Nanobody variants against ribosomal protein bL25

The target, large ribosomal subunit protein bL25 from Gluconobacter oxydans: MANLTTLAVSTRAKAGKGAARATRREGLVPAVIYGGKQEPSIIALDPRVIMKELHRGGWSSRVYNLAAEGAEPVAALIRDVQLHPVTDAPIHVDFQRVAAGTKVHVEVSIAFVGEEKSPGIKRGGVLNVVRHYVDVQADPANIPEHFTAELSGLDIHDNVRWTDLKGTEGVVLGSGQAADMVIASIAAPTIDAEMEAEAAAKAAAEAEAAAKPGAKKK

The starting nanobody (VHH): EVQLVESGGGLVQPGGSLTLSCAASGFTDAILLTAWYRQAPGKKRELVAGITRSGDIFYMDSVKGRFTISRDNAKNSVYLQMNSLRAEDTAVYYCAALTFHDDESNMYWGQGTLVTVSS

Modelled complex:
């Protein structure tokens, strides 16, 4: 797996209440690492590190390299981040271990391109996005950054369906989603907008005719 | 003060079902993970299934598809539904909880409940 974002983490082992304590409080966020046919473990990380990734976006489909001193690095997905409901400070994080060759579910975003070449949109149609993300199963080494929905050539009432997306080779559509599901459509303009466009075209034609009085005479 | 109490163990025939429960009380710190472990005679304690505070669930391969973990937050309880039981599932089942407070983690254990799968 190439170009993984590394998160520095710490491991701490405690023997329950009453254990000797030599370390100072560090204000770290606890995290559970699970999966990978291994026992779950607790690690801790700097809250600033996790907040940076949350603000950056795309964290739910990004494989992280969890690096701790004296331990082998772990490749993992962030599965959840719980924030304090008042302060928005991170309270805990769930990581799921991943390995190349074992597919995992992720949500992959959709980029829409070619809007300016869509006959439907040029005629006043409105792009109606039904899904901004698609849940797929992918190899952790090859998670796509996004799928691409091509809007060029689409007219009012045309759809983009899962089977129309580009960039889907190598992934499997997640369960509970139909292969013919609609990603986006081009909807007809409202009646008021259509009436206003027709009225404007009629007014423009009348103004053009009025601007050439010699042609009309007479 | 802090307690985990398991119940629901017993004798059952192969192919049968049991539901284990783990009731938590006295915890002042948030529980980040509740997990079921089991220990067969003469063997080391092994992880069976777990559920995180956020609701993420994981199972060991030996029980996947047969066991289901669930949680009722109103009752501070975690359940393990065991179906299609086999003789190798015979063990004492323990509930464990991991907490985190003031940069310190703690693991707490229940007393265990015996499950025997025998004809």
């Amino acid at each position: 797996m190439a170009n993984l974002t590394t998160l520095a983490v710490s491991t701490r082992a405690k023997a329950g209440k009453g254990a000797a304590r030599a370390t100072r409080r560090e204000g770290l966020v606890p995290a559970v690492i699970y999966g990978g046919k291994q026992e779950p473990s607790i690690i801790a990380l700097d809250p600033r590190v996790i907040m940076k990734e949350l603000h950056r976006g795309g964290w739910s489909s990004r494989v992280y390299n969890l690096a701790a001193e004296g331990a082998e690095p772990v490749a993992a997905l962030i599965r959840d981040v719980q924030l304090h409901p008042v302060t928005d400070a991170p309270i805990h994080v769930d990581f799921q271990r991943v390995a190349a060759g074992t597919k995992v579910h992720v949500e992959v975003s959709i980029a829409f391109v070619g809007e300016e070449k869509s006959p439907g949109i040029k005629r006043g149609g409105v792009l109606n996005v039904v899904r901004h993300y698609v849940d797929v199963q992918a190899d952790p080494a090859n998670i796509p950054e996004h799928f691409t929905a091509e809007l060029s050539g689409l007219d009012i009432h045309d759809n983009v369906r899962w089977t129309d997306l580009k960039g889907t080779e190598g992934v499997v559509l997640g369960s509970g989603q139909a292969a013919d599901m609609v990603i986006a459509s081009i909807a007809a303009p409202t009646i008021d907008a259509e009436m206003e466009a027709e009225a404007a075209a009629k007014a423009a034609a009348e103004a053009e005719a009025a601007a050439k009085p010699g042609a009309k005479k007479k | 003060e802090v307690q985990l109490v398991e119940s629901g163990g017993g004798l059952v025939q192969p192919g049968g079902s049991l539901t284990l429960s783990c009731a938590a009380s006295g915890f002042t710190d948030a529980i980040l993970l509740t997990a079921w472990y089991r220990q067969a005679p003469g063997k080391k304690r092994e992880l069976v299934a777990g559920i995180t505070r956020s609701g993420d669930i994981f199972y060991m391969d030996s029980v996947k598809g047969r066991f289901t973990i669930s949680r009722d937050n109103a009752k501070n309880s975690v359940y393990l539904q065991m179906n299609s039981l086999r003789a190798e599932d015979t063990a004492v089942y323990y509930c464990a909880a991991l907490t985190f407070h003031d940069d310190e983690s703690n693991m707490y254990w229940g007393q265990g409940t015996l499950v025997t799968v025998s004809s």

The site lay across several target strands and their adjoining loops. It offered nonpolar and aromatic surface at Pro30, Tyr34, Pro40, Ile42 and His92, and a polar, acidic patch at Asp80, Gln82 and Asp94. The binder's CDR2 covered that patch and Tyr34, while CDR1 and CDR3 met much of the nonpolar surface and the framework reached the loop carrying Lys37 and Pro40. Numbering here runs sequentially along each chain and follows no antibody scheme.

All complexes were modeled, so every binding outcome is a prediction and not a measurement. Each step made one mutation in the reference, the best design up to that point.

The first step, T52L, changed a CDR2 threonine that touched target Tyr34 and hydrogen-bonded to Asp94. The mutation was predicted to be deleterious, and the variant could not be placed reliably on the target. Leucine is larger and has no hydroxyl, so it probably crowded the aspartate while depriving it of a partner.

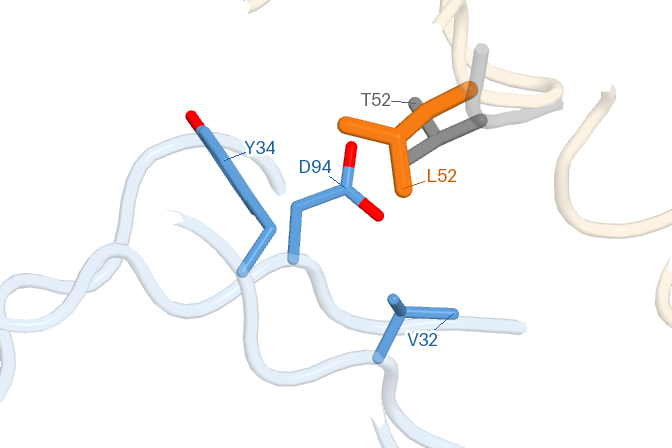
T52L beside target Val32, Tyr34 and Asp94, with the old side chain gray, the new one orange and target residues blue. In every panel, a dashed line is a polar contact in that particular model; some don't hold up in repeat predictions, and the text doesn't count them.

F58Y added a hydroxyl to the CDR2 ring that rested against target Tyr34 and Pro40. By the model, this variant was far less likely to bind. Its pose was uncertain, but the result suggested that the ring's tip sat where a polar group was hard to accommodate.

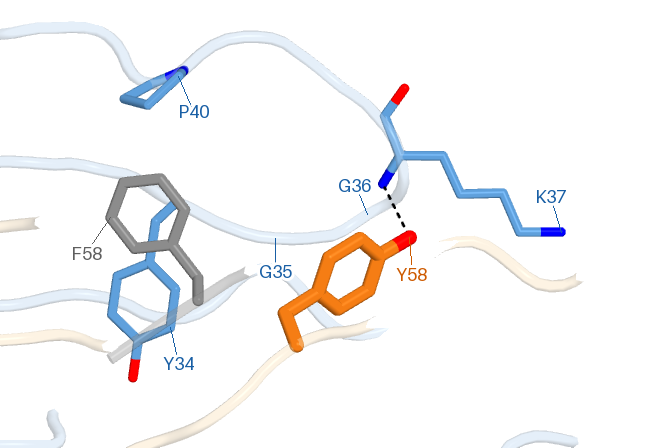
F58Y with target Tyr34, Gly35, Gly36, Lys37 and Pro40.

D56R reversed the charge of a CDR2 aspartate that hydrogen-bonded to target Tyr34 and lay close to Asp94. The variant was expected to be a stronger binder and became the reference. The arginine lay against target Tyr34, Arg79 and Asp94 and formed a hydrogen bond to the Arg79 backbone. Relief of the repulsion between two carboxylates probably helped, as did the longer reach.

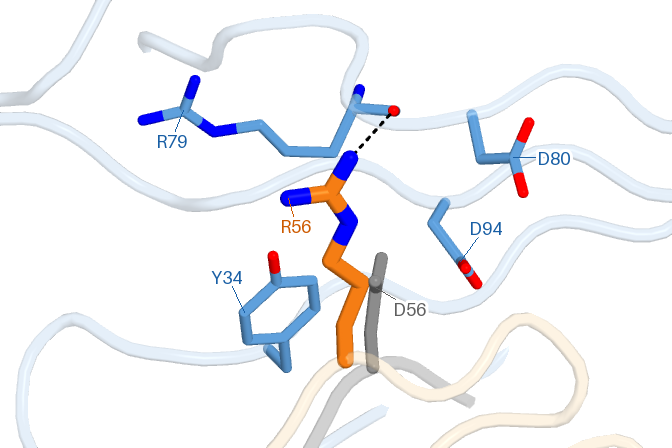
D56R among target Tyr34, Arg79, Asp80 and Asp94.

With Arg56 in place, R53I replaced the CDR2 arginine that hydrogen-bonded to target Gln82. The model made binding less likely. Isoleucine touched target His92 instead, and binder Thr52 lost contact with Tyr34. A short nonpolar contact apparently did not repay the loss of the polar one.

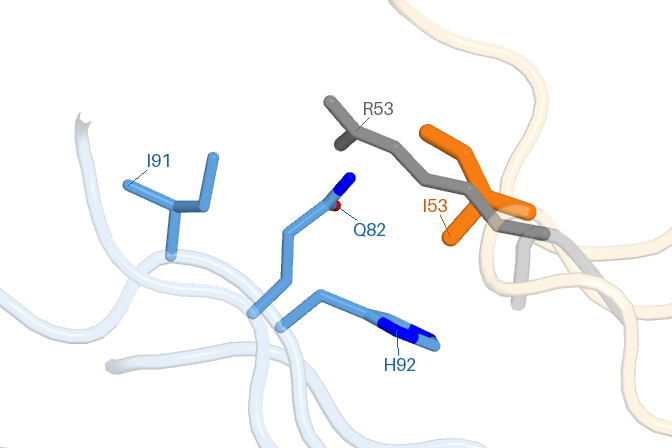
R53I near target Gln82, Ile91 and His92.

R56Y put an aromatic ring in place of the arginine spanning target Tyr34, Arg79 and Asp94. It was predicted to be strongly deleterious, and no trustworthy pose emerged. A rigid, neutral ring presumably could not reproduce arginine's charge or its reach to the target backbone.

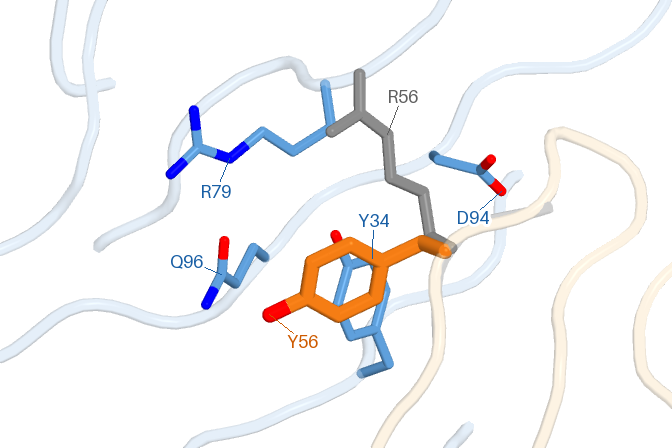
R56Y laid onto the earlier design's pose, with target Tyr34, Arg79, Asp94 and Gln96.

T52S removed a methyl group from the threonine beside target Tyr34, keeping the hydroxyl that had bonded to Asp94. A much weaker binder was expected, and its placement was unresolved. Taken with T52L, this suggested that the position needed both a hydroxyl and a compact branched shape, with the methyl perhaps helping to orient the hydrogen bond.

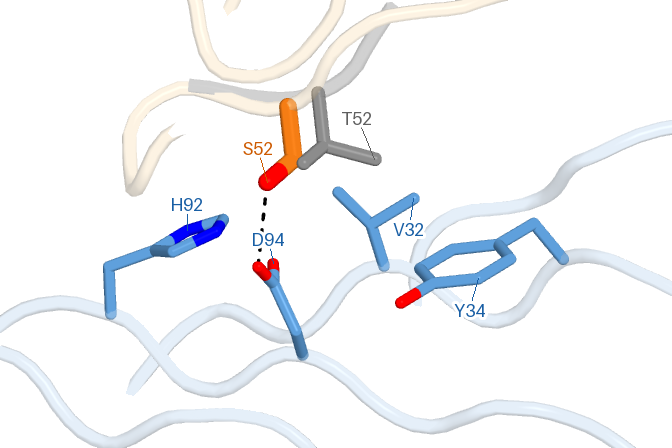
T52S beside target Val32, Tyr34, His92 and Asp94.

In CDR3, D103K reversed the charge of a residue that only grazed target Ala13, Gly27 and Leu28. Binding became far less likely, by the model. The lysine made faint contact with target Ala13, Ala20 and Arg24, and binder Ser54 lost its hydrogen bond to Asp80. Repulsion from Arg24 may have contributed, but such light contacts did not explain the size of the effect.

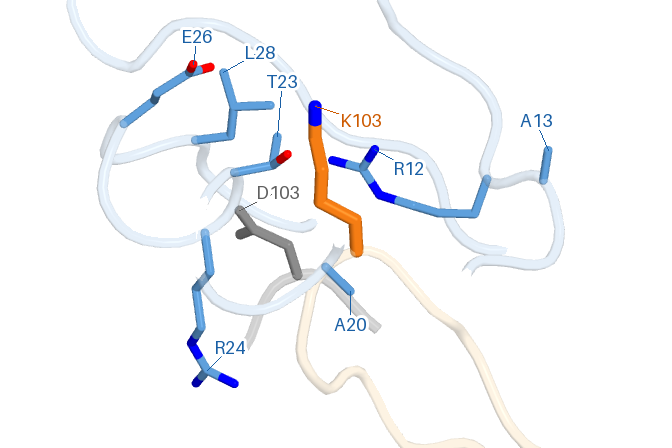
D103K with target Ala13, Ala20, Arg24 and Leu28.

S105W introduced the largest side chain at a CDR3 serine lying against target Ile42. The prediction was strongly deleterious, with no dependable model of the complex. The serine probably occupied a space too narrow for an indole ring.

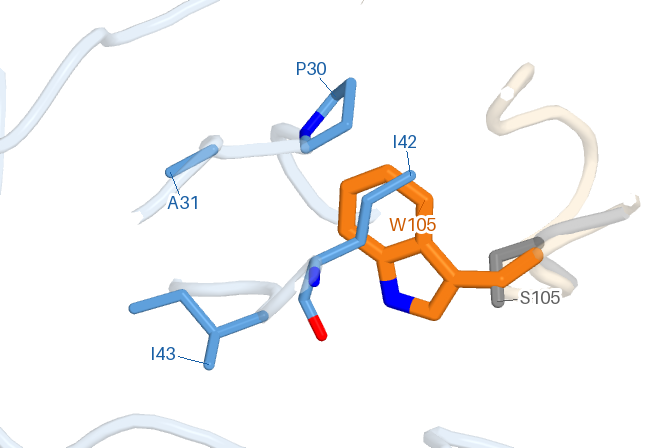
S105W laid onto the earlier design's pose, with target Pro30, Ala31, Ile42 and Ile43.

S54K replaced the CDR2 serine that hydrogen-bonded to both Asp80 and Asp94 of the target. This variant was expected to bind more weakly. Lysine touched target Asp80 and Gln82 but kept neither hydrogen bond, although binder Arg56 gained a salt bridge to Asp80. Even beside an acidic patch, a well-placed hydroxyl seemed to be worth more than another positive charge.

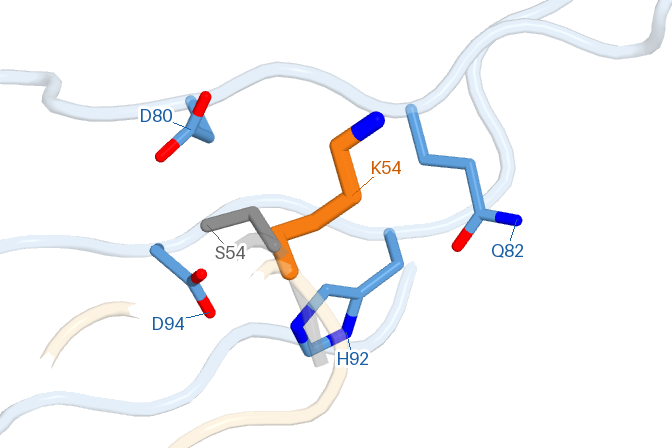
S54K among target Asp80, Gln82, His92 and Asp94.

F58K exchanged the ring on target Tyr34 and Pro40 for a flexible, charged chain. The model rated the variant much less likely to bind and gave it no reliable pose. Together with the tyrosine result, this pointed to a need for a wholly nonpolar side chain here.

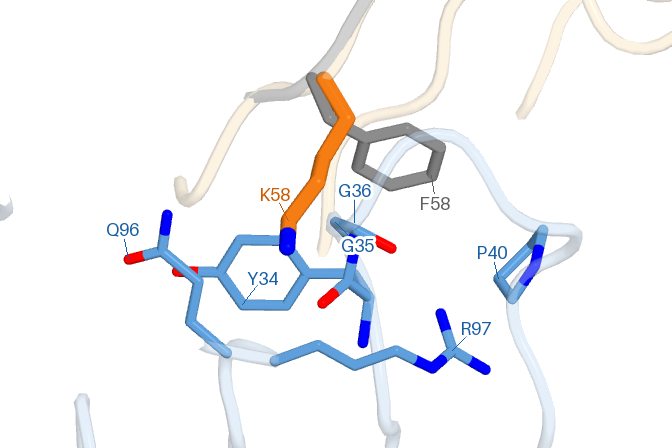
F58K laid onto the earlier design's pose, with target Tyr34, Pro40, Gln96 and Arg97.

R56G removed the side chain that reached target Tyr34, Arg79 and Asp94. The mutation was predicted to be deleterious. Glycine retained only a marginal contact with Asp94, which suggested that arginine contributed interactions of its own beyond displacing the original negative charge.

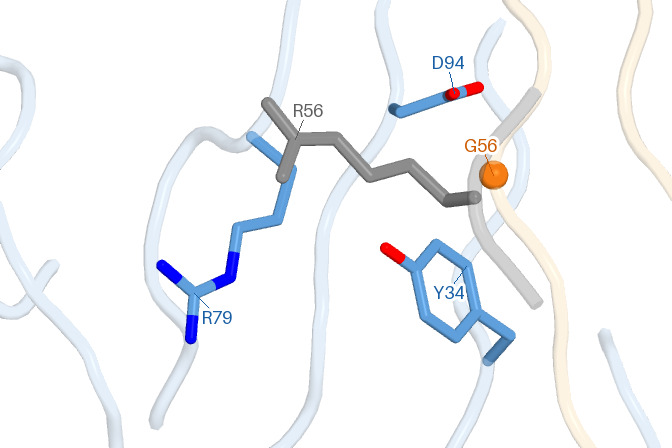
R56G with target Tyr34, Arg79 and Asp94.

F100E placed an acid at the CDR3 phenylalanine that covered target Pro30 and Ile42 in the reference. The result was expected to be a far weaker binder. Glutamate still touched Pro30, but both it and binder Ser105 lost contact with Ile42. The likely costs were reduced hydrophobic packing and a charge held against nonpolar surface.

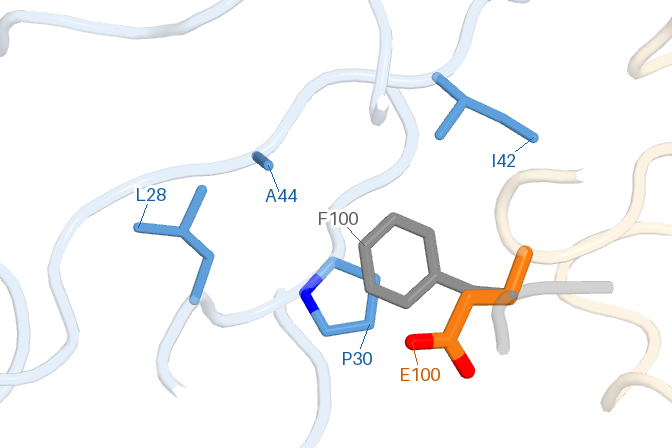
F100E near target Leu28, Pro30, Ile42 and Ala44.

In CDR1, L32Y enlarged the leucine that sat against target Pro30 and His92. By the model, binding was much less likely, and the variant's position on the target was uncertain. The longer, rigid ring may not have fitted where leucine did.

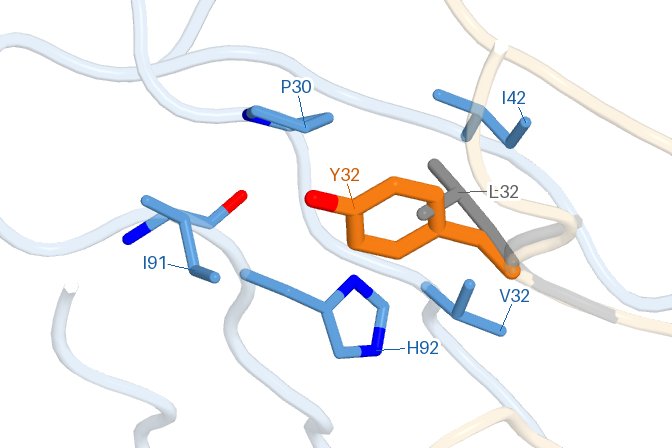
L32Y laid onto the earlier design's pose, with target Pro30, Val32, Ile42 and His92.

R56L substituted a nonpolar side chain for the arginine contacting target Tyr34, Arg79 and Asp94. A weaker binder was expected. Leucine touched all three residues but could not bond to the Arg79 backbone, and binder Thr52 lost its Tyr34 contact. Packing alone therefore seemed insufficient without arginine's charged, hydrogen-bonding tip.

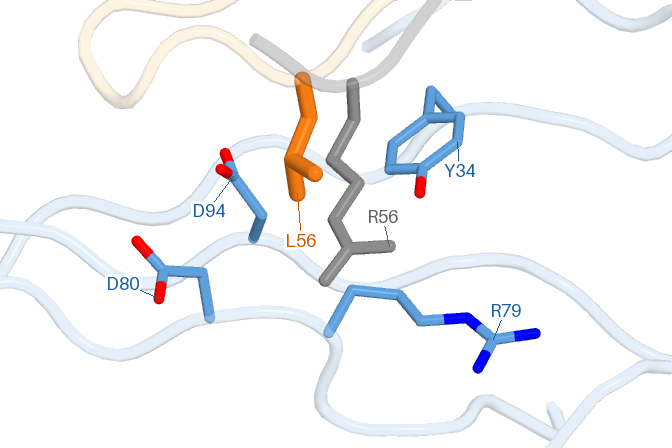
L56 in the R56L variant, among target Tyr34, Arg79, Asp80 and Asp94.

L98A shortened a CDR3 leucine that leaned on target Ile42. It was predicted to be strongly beneficial, and this variant, which also carried Arg56, became the reference. Alanine still touched Ile42, while contacts shifted elsewhere. Binder Arg56 gained a salt bridge to target Asp80 as Ser54 lost its hydrogen bond there, binder Thr52 traded target Tyr34 for Val32, and binder Phe100 traded Ile42 for Leu28. The leucine had probably been too bulky, and trimming it may have let the whole binder settle more comfortably.

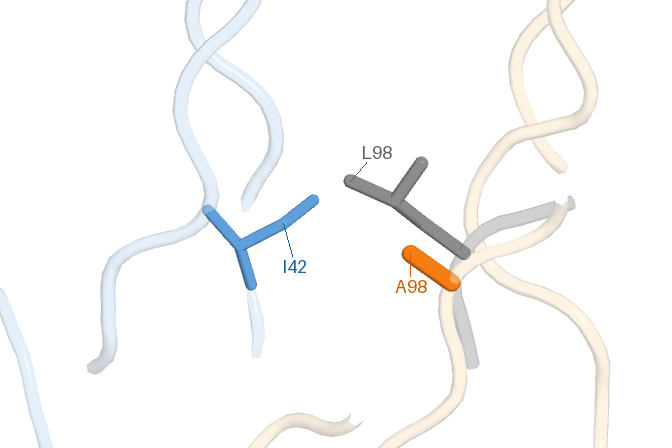
L98A beside target Ile42.

S105W was then made in the Ala98 reference, where the serine still met target Ile42. The variant was far less likely to bind, by the model, and lacked a credible pose. Any room freed at position 98 was apparently of no use to a tryptophan at 105.

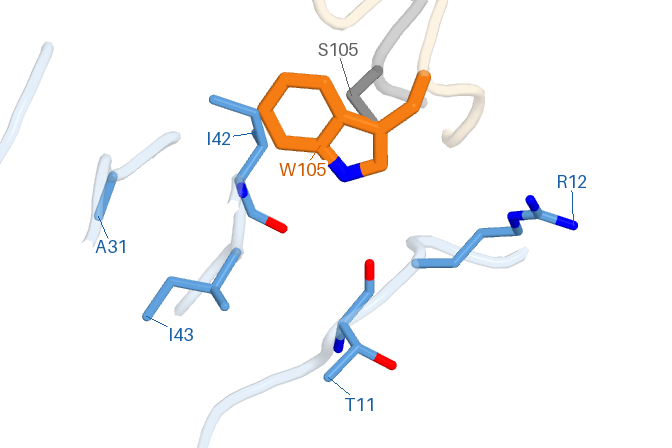
S105W laid onto the earlier design's pose, with target Thr11, Arg12, Ala31, Ile42 and Ile43.

R56Y was also made in this reference, where the arginine contacted target Tyr34, Arg79 and Asp94 and paired with Asp80. A much weaker binder was expected. Tyrosine kept only the Tyr34 contact, while binder Thr52 and Asp61 lost their packing against target Val32 and Lys37, respectively. Loss of the salt bridge and backbone hydrogen bond probably mattered, and the milder results for glycine and leucine in the earlier reference suggested an added cost from the ring's bulk.

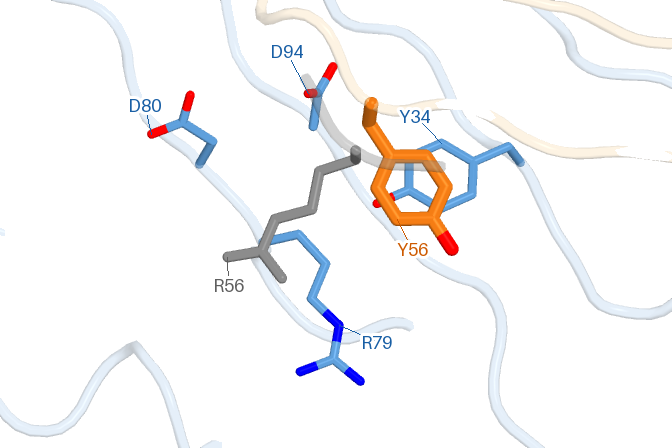
R56Y with target Tyr34, Arg79, Asp80 and Asp94.

L33K put a charge on the CDR1 position that touched target Pro40. The mutation was predicted to be strongly deleterious, and the complex could not be modeled with confidence. Burying a lysine against proline, which offers no countercharge, was a plausible cause.

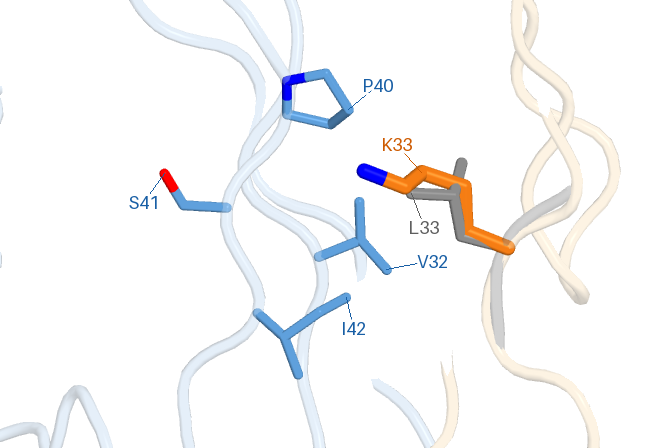
L33K laid onto the earlier design's pose, with target Val32, Pro40, Ser41 and Ile42.

The best design of the series carried D56R and L98A. It had a confidently modeled interface and was expected to be a far stronger binder than the start.

Its sequence: EVQLVESGGGLVQPGGSLTLSCAASGFTDAILLTAWYRQAPGKKRELVAGITRSGRIFYMDSVKGRFTISRDNAKNSVYLQMNSLRAEDTAVYYCAAATFHDDESNMYWGQGTLVTVSS

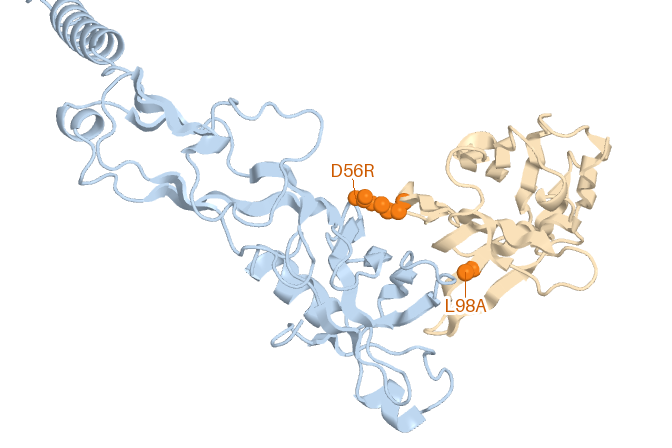
The whole final complex, with the target pale blue, the binder pale orange and the side chains changed by D56R and L98A as orange spheres.

At the target's acidic patch, the predictions favored a CDR2 with precisely placed polar groups. Binder Thr52 and Ser54 supplied small hydroxyl side chains for target Asp94, and Arg53 bonded to target Gln82. Position 56 did best with arginine, which reached target Asp80 and the Arg79 backbone and outranked aspartate, glycine, leucine and tyrosine. Positive charge was not useful everywhere, since lysine was disfavored at 33, 54, 58 and 103.

On the nonpolar surface, the predictions favored hydrophobic side chains of matching size: binder Leu32 and Phe100 around target Pro30, and binder Leu33 and Phe58 around target Pro40. Opposite target Ile42 they favored small residues, Ala98 and Ser105. At the edges, binder Asp103 bonded to the target's Leu28 backbone in the final model, and Asp61, which was never varied, paired with target Lys37. The changes to avoid, by the model, were extra bulk at 32, 98 or 105, charge or added polarity at the hydrophobic contacts, and even conservative replacements of Thr52 or Phe58.